Nanobody variants against 4-oxalocrotonate tautomerase

The target is 4-oxalocrotonate tautomerase from Burkholderiales: MPFAHLRYSADPERSVAPHELADCVTTLTAALLGKQPEVTAVHLEPVPPAQWFIGRRALDAQARASYQLRISVTEGTNTKDEKARYVAAVHEAMQGLLGPLHPASYVLVDEVRGDAYGYGGLTQERRYVEAQLTAAAR

The starting binder is a nanobody, numbered sequentially along its chain: EVQLVESGGGVVQPGGSLRLSCAASGFTSGKSIDYWYRQAAGIERELIATITSGGTINYVDSVKGRFTISRDNSENTMYLQMNSLRAEDTGLYYCARLDLSGNVGLYWGQGTLVTVSS

Backbone model:
């Protein structure tokens, strides 16, 4: 159900496997935010270090990696504590996958109303109601 | 119960070598990211090296070329080979694991002391 967009900048000389990044984000999203892996989308966007500025300096001048993870989830489906654990775990994961990070690397959890967010042509609000009707029929 | 235990610390002369081990127990076999950190007296803990279960390795500049991180998946043990040691490498060395299978989360060892002195 979530859509995750991972923009990242790392030393172009190092090999960063796209499937490792996507699998890591999917795993953390499932375990820490309780989302289904099968419908978790991860869009990866590598960015050259010369194009990524923090503190008015490009990352290639700082010898640091960075990332921005933007993830959309349905409003009211995650607690403050779940989001805090997710933000922390993503940061440590990116440190291991991308190398030493600039501390100004961001996680943005976009909480979207269930009637304004959906996948496969159905809103999240509709999927919620259908799941409740299915559970009641059982 | 999951556990990380460091070993191999000790006293060594400048230019010498040590090999640290981090034995992991209680973890489900699977994906993880493993870390070595160090902490000198009066200084914040600093990252030194990382290795993923998929084989991706990173080093900070101060140890690059001198330290080698490795992992033996069959023994669930991570290593840090430290060569050309300097006085500035003195500190308490911690391993950590971000488990990405079984019990997803970040886990820490208790540390092993490395002293580099002439």
């Amino acid at each position: 159900m979530p859509f995750a967009h991972l923009r990242y900048s790392a030393d172009p000389e190092r090999s960063v496997a796209p499937h490792e990044l996507a699998d890591c984000v999917t795993t953390l999203t499932a375990a820490l935010l309780g989302k289904q892996p099968e419908v978790t989308a991860v869009h990866l966007e590598p960015v050259p270090p010369a194009q990524w500025f923090i503190g008015r300096r490009a990352l290639d001048a700082q010898a640091r990696a960075s990332y921005q993870l933007r993830i959309s989830v349905t409003e009211g489906t995650n607690t403050k504590d779940e989001k805090a654990r997710y933000v922390a775990a993503v940061h440590e994961a990116m440190q291991g996958l991308l190398g030493p990070l600039h501390p100004a690397s961001y996680v943005l959890v976009d909480e979207v109303r269930g009637d304004a967010y959906g996948y496969g042509g159905l809103t999240q609000e509709r999927r919620y109601v259908e799941a409740q009707l299915t559970a009641a029929a059982r | 119960e999951v556990q990380l235990v460091e070993s191999g610390g000790g006293v060594v002369q400048p230019g010498g070598s040590l090999r640290l081990s981090c034995a992991a127990s209680g973890f489900t076999s699977g994906k993880s990211i493993d870390y070595w950190y160090r902490q000198a007296a009066g200084i914040e803990r600093e990252l030194i090296a990382t290795i993923t279960s998929g084989g991706t390795i990173n080093y900070v500049d101060s140890v690059k070329g001198r330290f080698t991180i490795s992992r033996d998946n069959s023994e669930n043990t991570m290593y840090l080979q430290m060569n050309s040691l300097r006085a500035e490498d003195t500190g308490l060395y911690y391993c950590a694991r971000l488990d990405l299978s079984g019990n997803v989360g970040l886990y820490w060892g208790q540390g092993t002391l490395v002293t580099v002195s002439s």

All structures and outcomes here are computed predictions, unconfirmed by experiment.

1. Does Tyr35Glu/Leu100Gly loosen the hold of the starting nanobody, our initial template? Yes, the predicted hold is far weaker. In the template, Tyr35 in CDR1 hydrogen-bonds to the backbone of target Glu92, and Leu100 in CDR3 rests against target Cys24, Thr27 and Leu28. The mutant cannot be placed reliably. Charge repulsion from Glu92 and the loss of a hydrophobic side chain are both plausible causes.

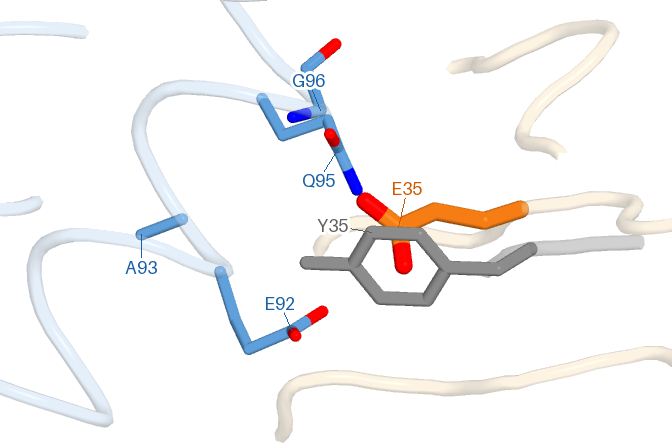
Tyr35Glu beside target Glu92, Gln95 and Gly96, with the old side chain gray, the new one orange and target residues blue. Throughout, dashed lines are the polar contacts of just the one model drawn; the text goes by what most predictions agree on, which may be fewer bonds.

2. Is binding worse or better with Leu100Val/Val104Met? It is predicted to be worse. The shorter Val100 keeps target Thr27 but loses Cys24 and Leu28. Met104 reaches beyond valine's contact with target Ala31 to Leu28 and Leu32. That extra reach may not repay the loss at position 100, though neither mutation is tested alone.

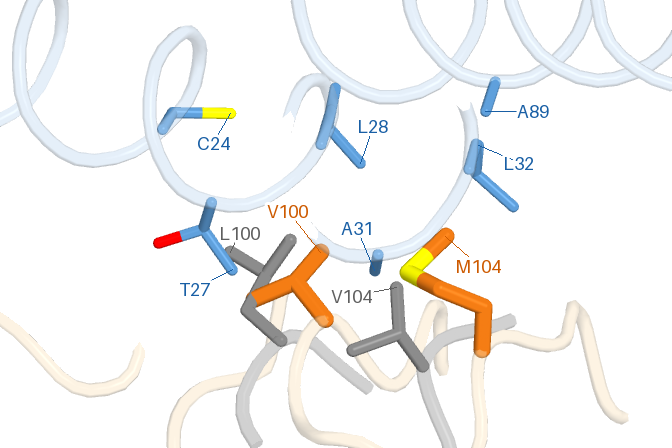
Leu100Val/Val104Met with target Cys24, Thr27, Leu28, Ala31 and Leu32.

3. Does Thr52Tyr/Val104Tyr lose or gain affinity relative to the template? It loses a great deal of predicted affinity. Thr52 in CDR2 originally hydrogen-bonds to target Glu20, while Val104 sits against target Ala31. Aromatic rings may be too bulky for one or both sites, but there is no dependable model of this complex to check.

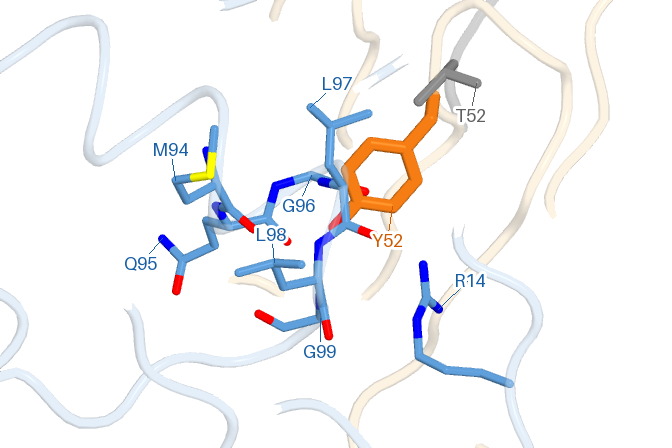
Thr52Tyr, overlaid on the template's pose, with target Arg14, Gly96 and Leu97.

4. Does Tyr35Arg/Gly54Asp weaken the nanobody's grip? Yes, the modelled grip is much weaker, and the binding arrangement becomes uncertain. Arginine removes the tyrosine that bonds to the backbone of target Glu92. Aspartate adds a negative charge where Gly54 grazes target Glu20, itself negative. Either change could be responsible.

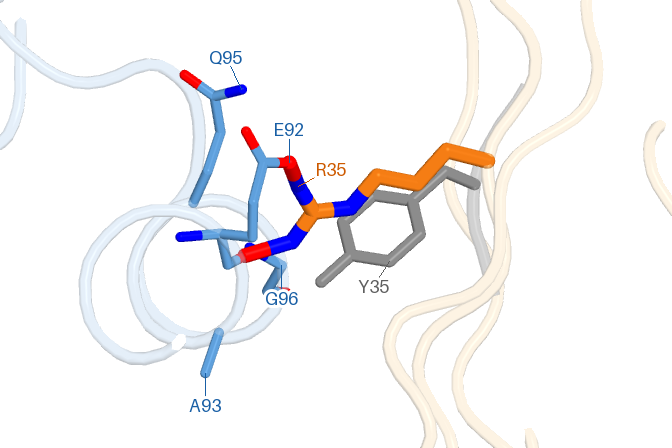
Tyr35Arg with target Glu92, Ala93, Gln95 and Gly96.

5. Is binding worse or better with Tyr35Lys/Val104Ala? Worse, by prediction. Lys35 keeps the bond to the backbone of target Glu92, adds a salt bridge to its side chain and hydrogen-bonds to target Gln95. However, Ala104 only brushes target Ala31 and Leu32, and binder Ile33 loses contact with target Gly96. The new polar contacts apparently cannot offset giving up the ring and some hydrophobic packing.

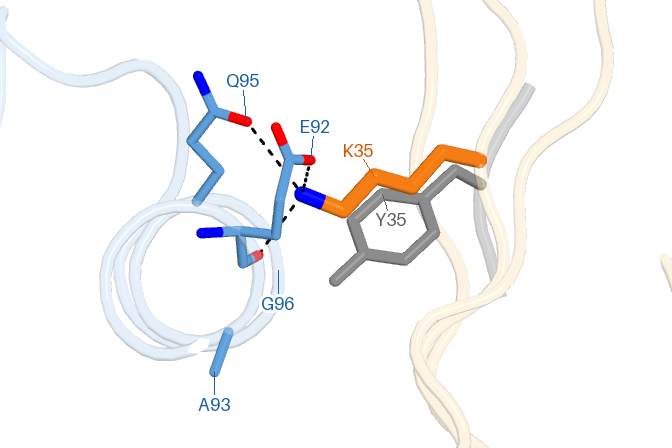
Tyr35Lys with target Glu92, Ala93, Gln95 and Gly96.

6. Does the Thr50Lys design lose or gain affinity? It loses predicted affinity. Like threonine, Lys50 in CDR2 lies against target Gly96 and bonds to its backbone, but it also brings a positive charge near target Arg14. The nanobody shifts, pulling its Ile33 off target Ala93 and its Leu100 off target Cys24. Lysine's charge and length are the likely problems.

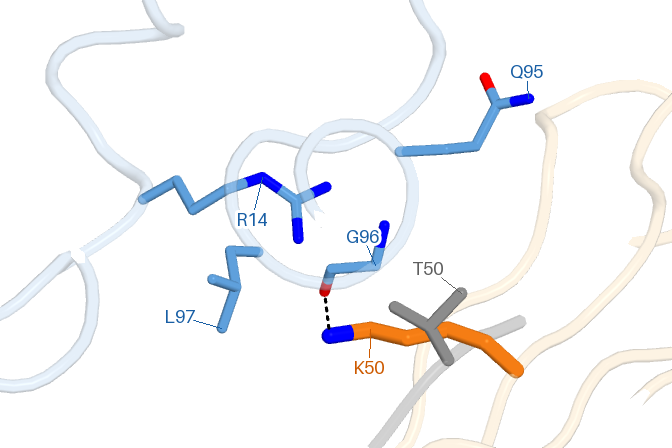
Thr50Lys with target Arg14, Gln95, Gly96 and Leu97.

7. Does Leu100Ile/Leu106Val reduce the hold on the target? No, the predicted hold is about the same, so the starting nanobody remains the template. Ile100 keeps target Thr27 while losing Cys24 and Leu28. Val106 in CDR3 settles against target Glu92, which leucine only skims, and binder Tyr35, Leu47 and Val104 pick up target Gly96, Pro100 and Leu32, respectively. The gains and losses may cancel.

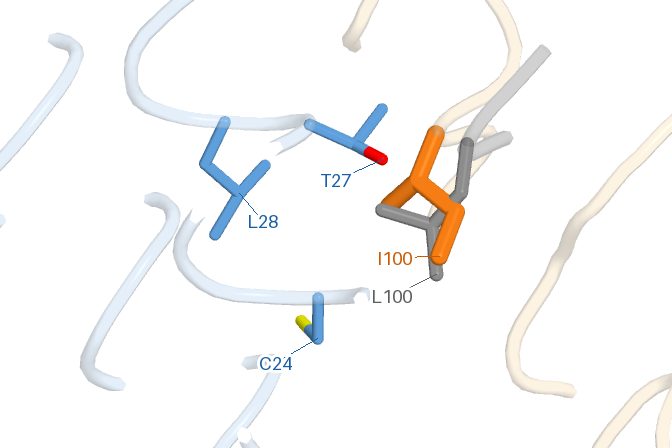
Leu100Ile with target Cys24, Thr27 and Leu28.

8. Is binding worse or better with Leu106Thr? Predicted binding is better, and this design becomes the template. Threonine, like leucine, hardly reaches target Glu92, so its own contacts do not explain the gain. Nearby, binder Val104 adds a contact with target Leu32. Perhaps a more polar residue suits this edge of the interface and lets CDR3 settle.

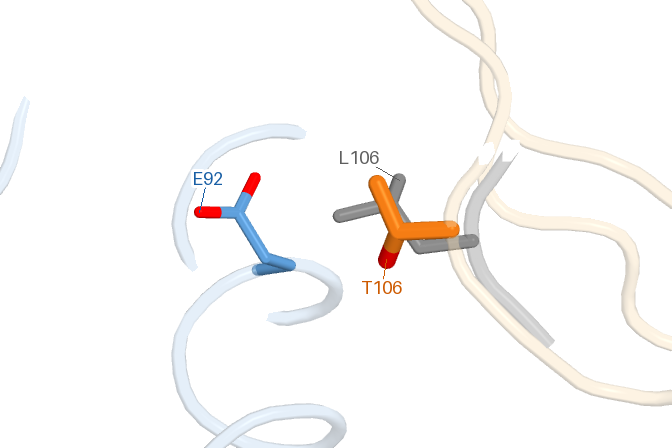
Leu106Thr with target Glu92.

9. Does Asn58Ser/Val104Gln lose or gain affinity against the new template? Its computed affinity falls sharply. Asn58 in CDR2 hydrogen-bonds to target Arg14 and the Gly96 backbone, whereas serine bonds to the target's Gln95 backbone instead. Polar Gln104 largely gives up valine's packing with target Ala31 and Leu32. The nanobody moves, and its Tyr35 and Thr56 lose their bonds to target Glu92 and Glu20. Both mutations may contribute.

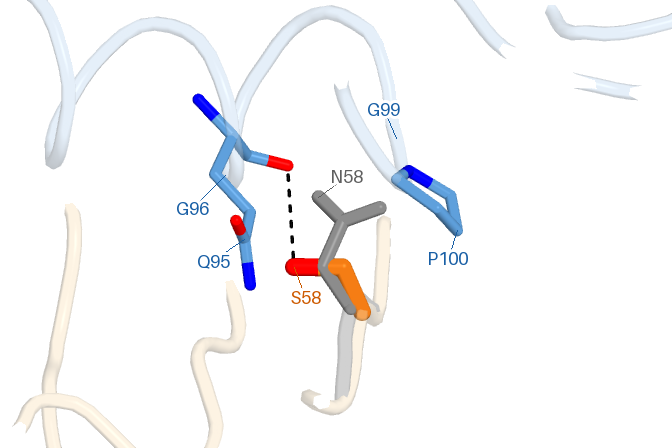
Asn58Ser, with the old binder overlaid on the new pose, beside target Gln95, Gly96, Gly99 and Pro100.

10. Does Thr52Ser/Tyr59Leu loosen the nanobody's hold? No, the predicted hold becomes far firmer, and both mutations join Leu106Thr in the template. Ser52 preserves the hydrogen bond to target Glu20, while Leu59 drops tyrosine's faint contact with target Pro100. The gains appear elsewhere: binder Tyr35 meets target Gly96, binder Thr56 meets target Leu97, and binder Asn58 bonds to that leucine's backbone. Smaller side chains may let CDR2 seat more closely, but neither mutation can be credited alone.

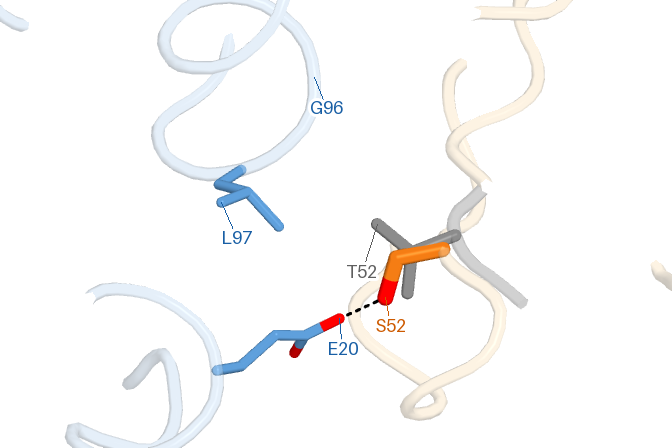
Thr52Ser with target Glu20, Gly96 and Leu97.

11. Is binding worse or better with Asn58Asp/Leu100Ile? It is predicted to be far worse. Asp58 forms a salt bridge with target Arg14 but loses asparagine's bonds to the Gly96 and Leu97 backbone. Ile100 retains only target Leu28. Unlike asparagine, aspartate cannot donate hydrogen bonds to backbone carbonyls, which may matter alongside the thinner packing at position 100.

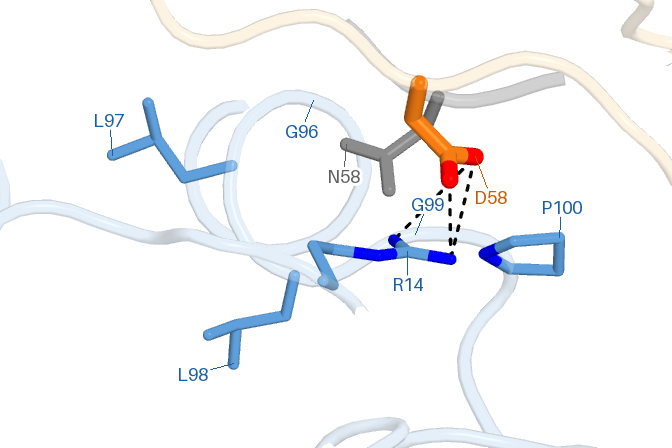
Asn58Asp with target Arg14, Gly96, Leu97 and Gly99.

12. Does Tyr35Gln/Thr56Arg lose or gain affinity? It loses heavily in the prediction. Gln35 scarcely reaches target Glu92, forfeiting tyrosine's hydrogen bond and packing. Arg56 in CDR2 trades threonine's bond to target Glu20 for one to the Ser15 backbone, and approaches the positively charged target Arg14. Binder Thr50 also loses its bond to target Gly96, so both CDR1 and CDR2 appear disturbed.

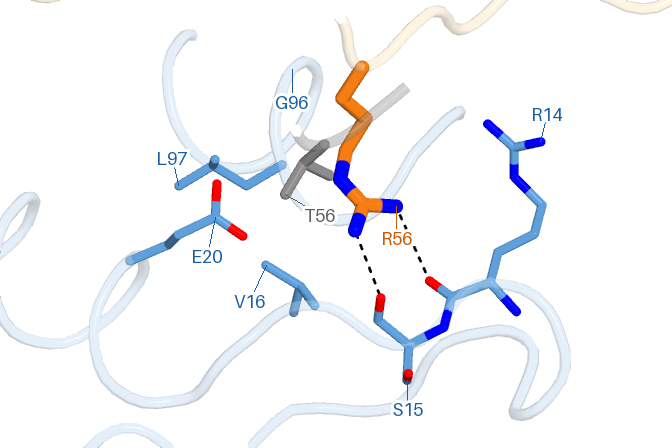
Thr56Arg with target Arg14, Ser15, Val16, Glu20 and Leu97.

13. Does Thr56Arg alone weaken the grip? Yes, the modelled grip is far weaker. Arginine stays against target Leu97, bonds to the Ser15 backbone and forms a salt bridge with Glu20. Yet binder Ile33 loses target Ala93, while binder Tyr35 and Thr50 lose their packing and hydrogen bond, respectively, with target Gly96. Accommodating the long side chain seems to spoil the fit along that helix.

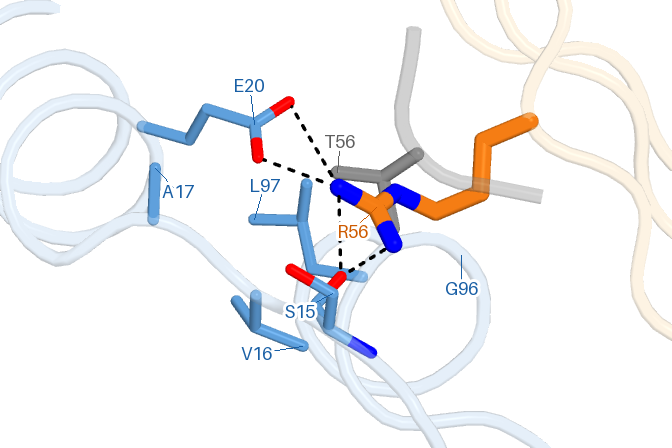
Thr56Arg with target Ser15, Glu20, Gly96 and Leu97.

14. Is binding worse or better with Thr56Ala/Ile57Trp? Neither: predicted binding is roughly unchanged, and the template stays. Ala56 exchanges threonine's contacts with target Glu20 and Leu97 for one with Val16. Trp57 just grazes target Arg14, where isoleucine has no lasting contact. Unless tryptophan is compensating, small size may matter more at position 56 than the hydrogen bond.

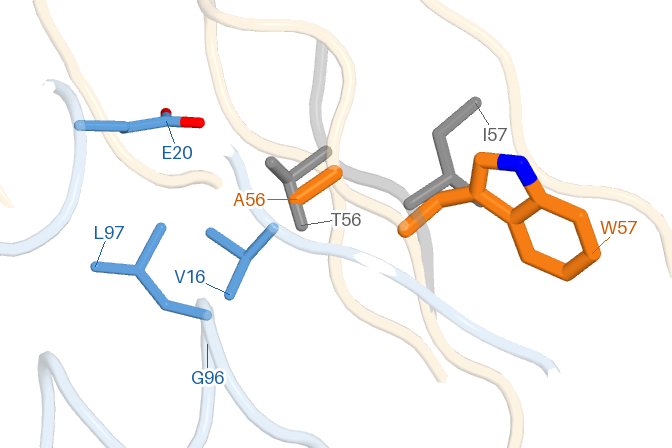
Thr56Ala/Ile57Trp with target Val16, Glu20, Gly96 and Leu97.

15. Does Thr106Gln lose or gain affinity? Its expected affinity is about the same, so the template keeps threonine. Glutamine lies against target Glu92 and hydrogen-bonds to it, whereas threonine hardly reaches it. A bond at the rim may be worth little because water competes for both partners.

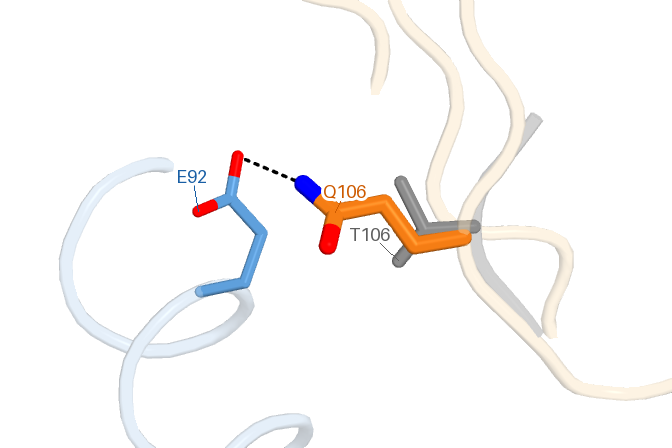
Thr106Gln with target Glu92.

The best design overall is design 10, carrying Thr52Ser/Tyr59Leu/Leu106Thr. Its interface is modelled with confidence, and it is predicted to bind far better than the starting nanobody.

Its sequence is: EVQLVESGGGVVQPGGSLRLSCAASGFTSGKSIDYWYRQAAGIERELIATISSGGTINLVDSVKGRFTISRDNSENTMYLQMNSLRAEDTGLYYCARLDLSGNVGTYWGQGTLVTVSS

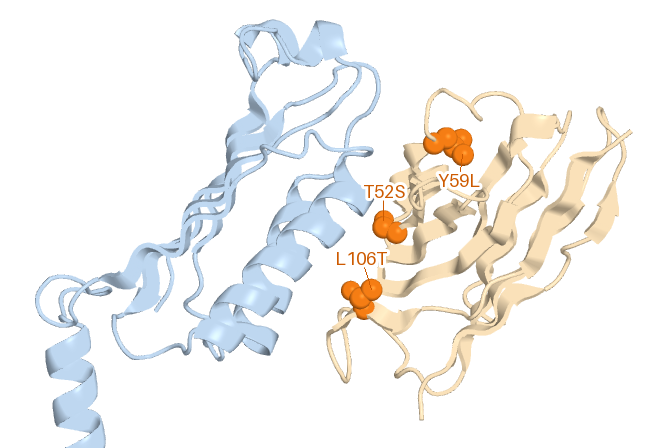
The whole final complex, with the target pale blue, the binder pale orange and the Thr52Ser/Tyr59Leu/Leu106Thr side chains as orange spheres.

The predictions favor a close fit along the target's Glu92–Leu97 helix. Binder Ile33 supplies hydrophobic packing there, while Tyr35, Thr50 and Asn58 bond to the backbone through neutral side chains. Framework Tyr37, Leu47 and Val60 extend the interface over target Gln95 and Pro100. On the target's Cys24–Leu32 stretch, the favored partners are hydrophobic Leu100 and Val104.

Near target Glu20, the predictions favor small residues at binder positions 52 and 56, with Ser52 accompanied by Leu59. Position 106 does well with polar threonine or glutamine. Long, positive side chains at 50 and 56 are best avoided, and designs replacing Tyr35 or Asn58 all fare worse, although each carries another mutation. In these models, a new salt bridge does not make up for lost packing or backbone hydrogen bonds.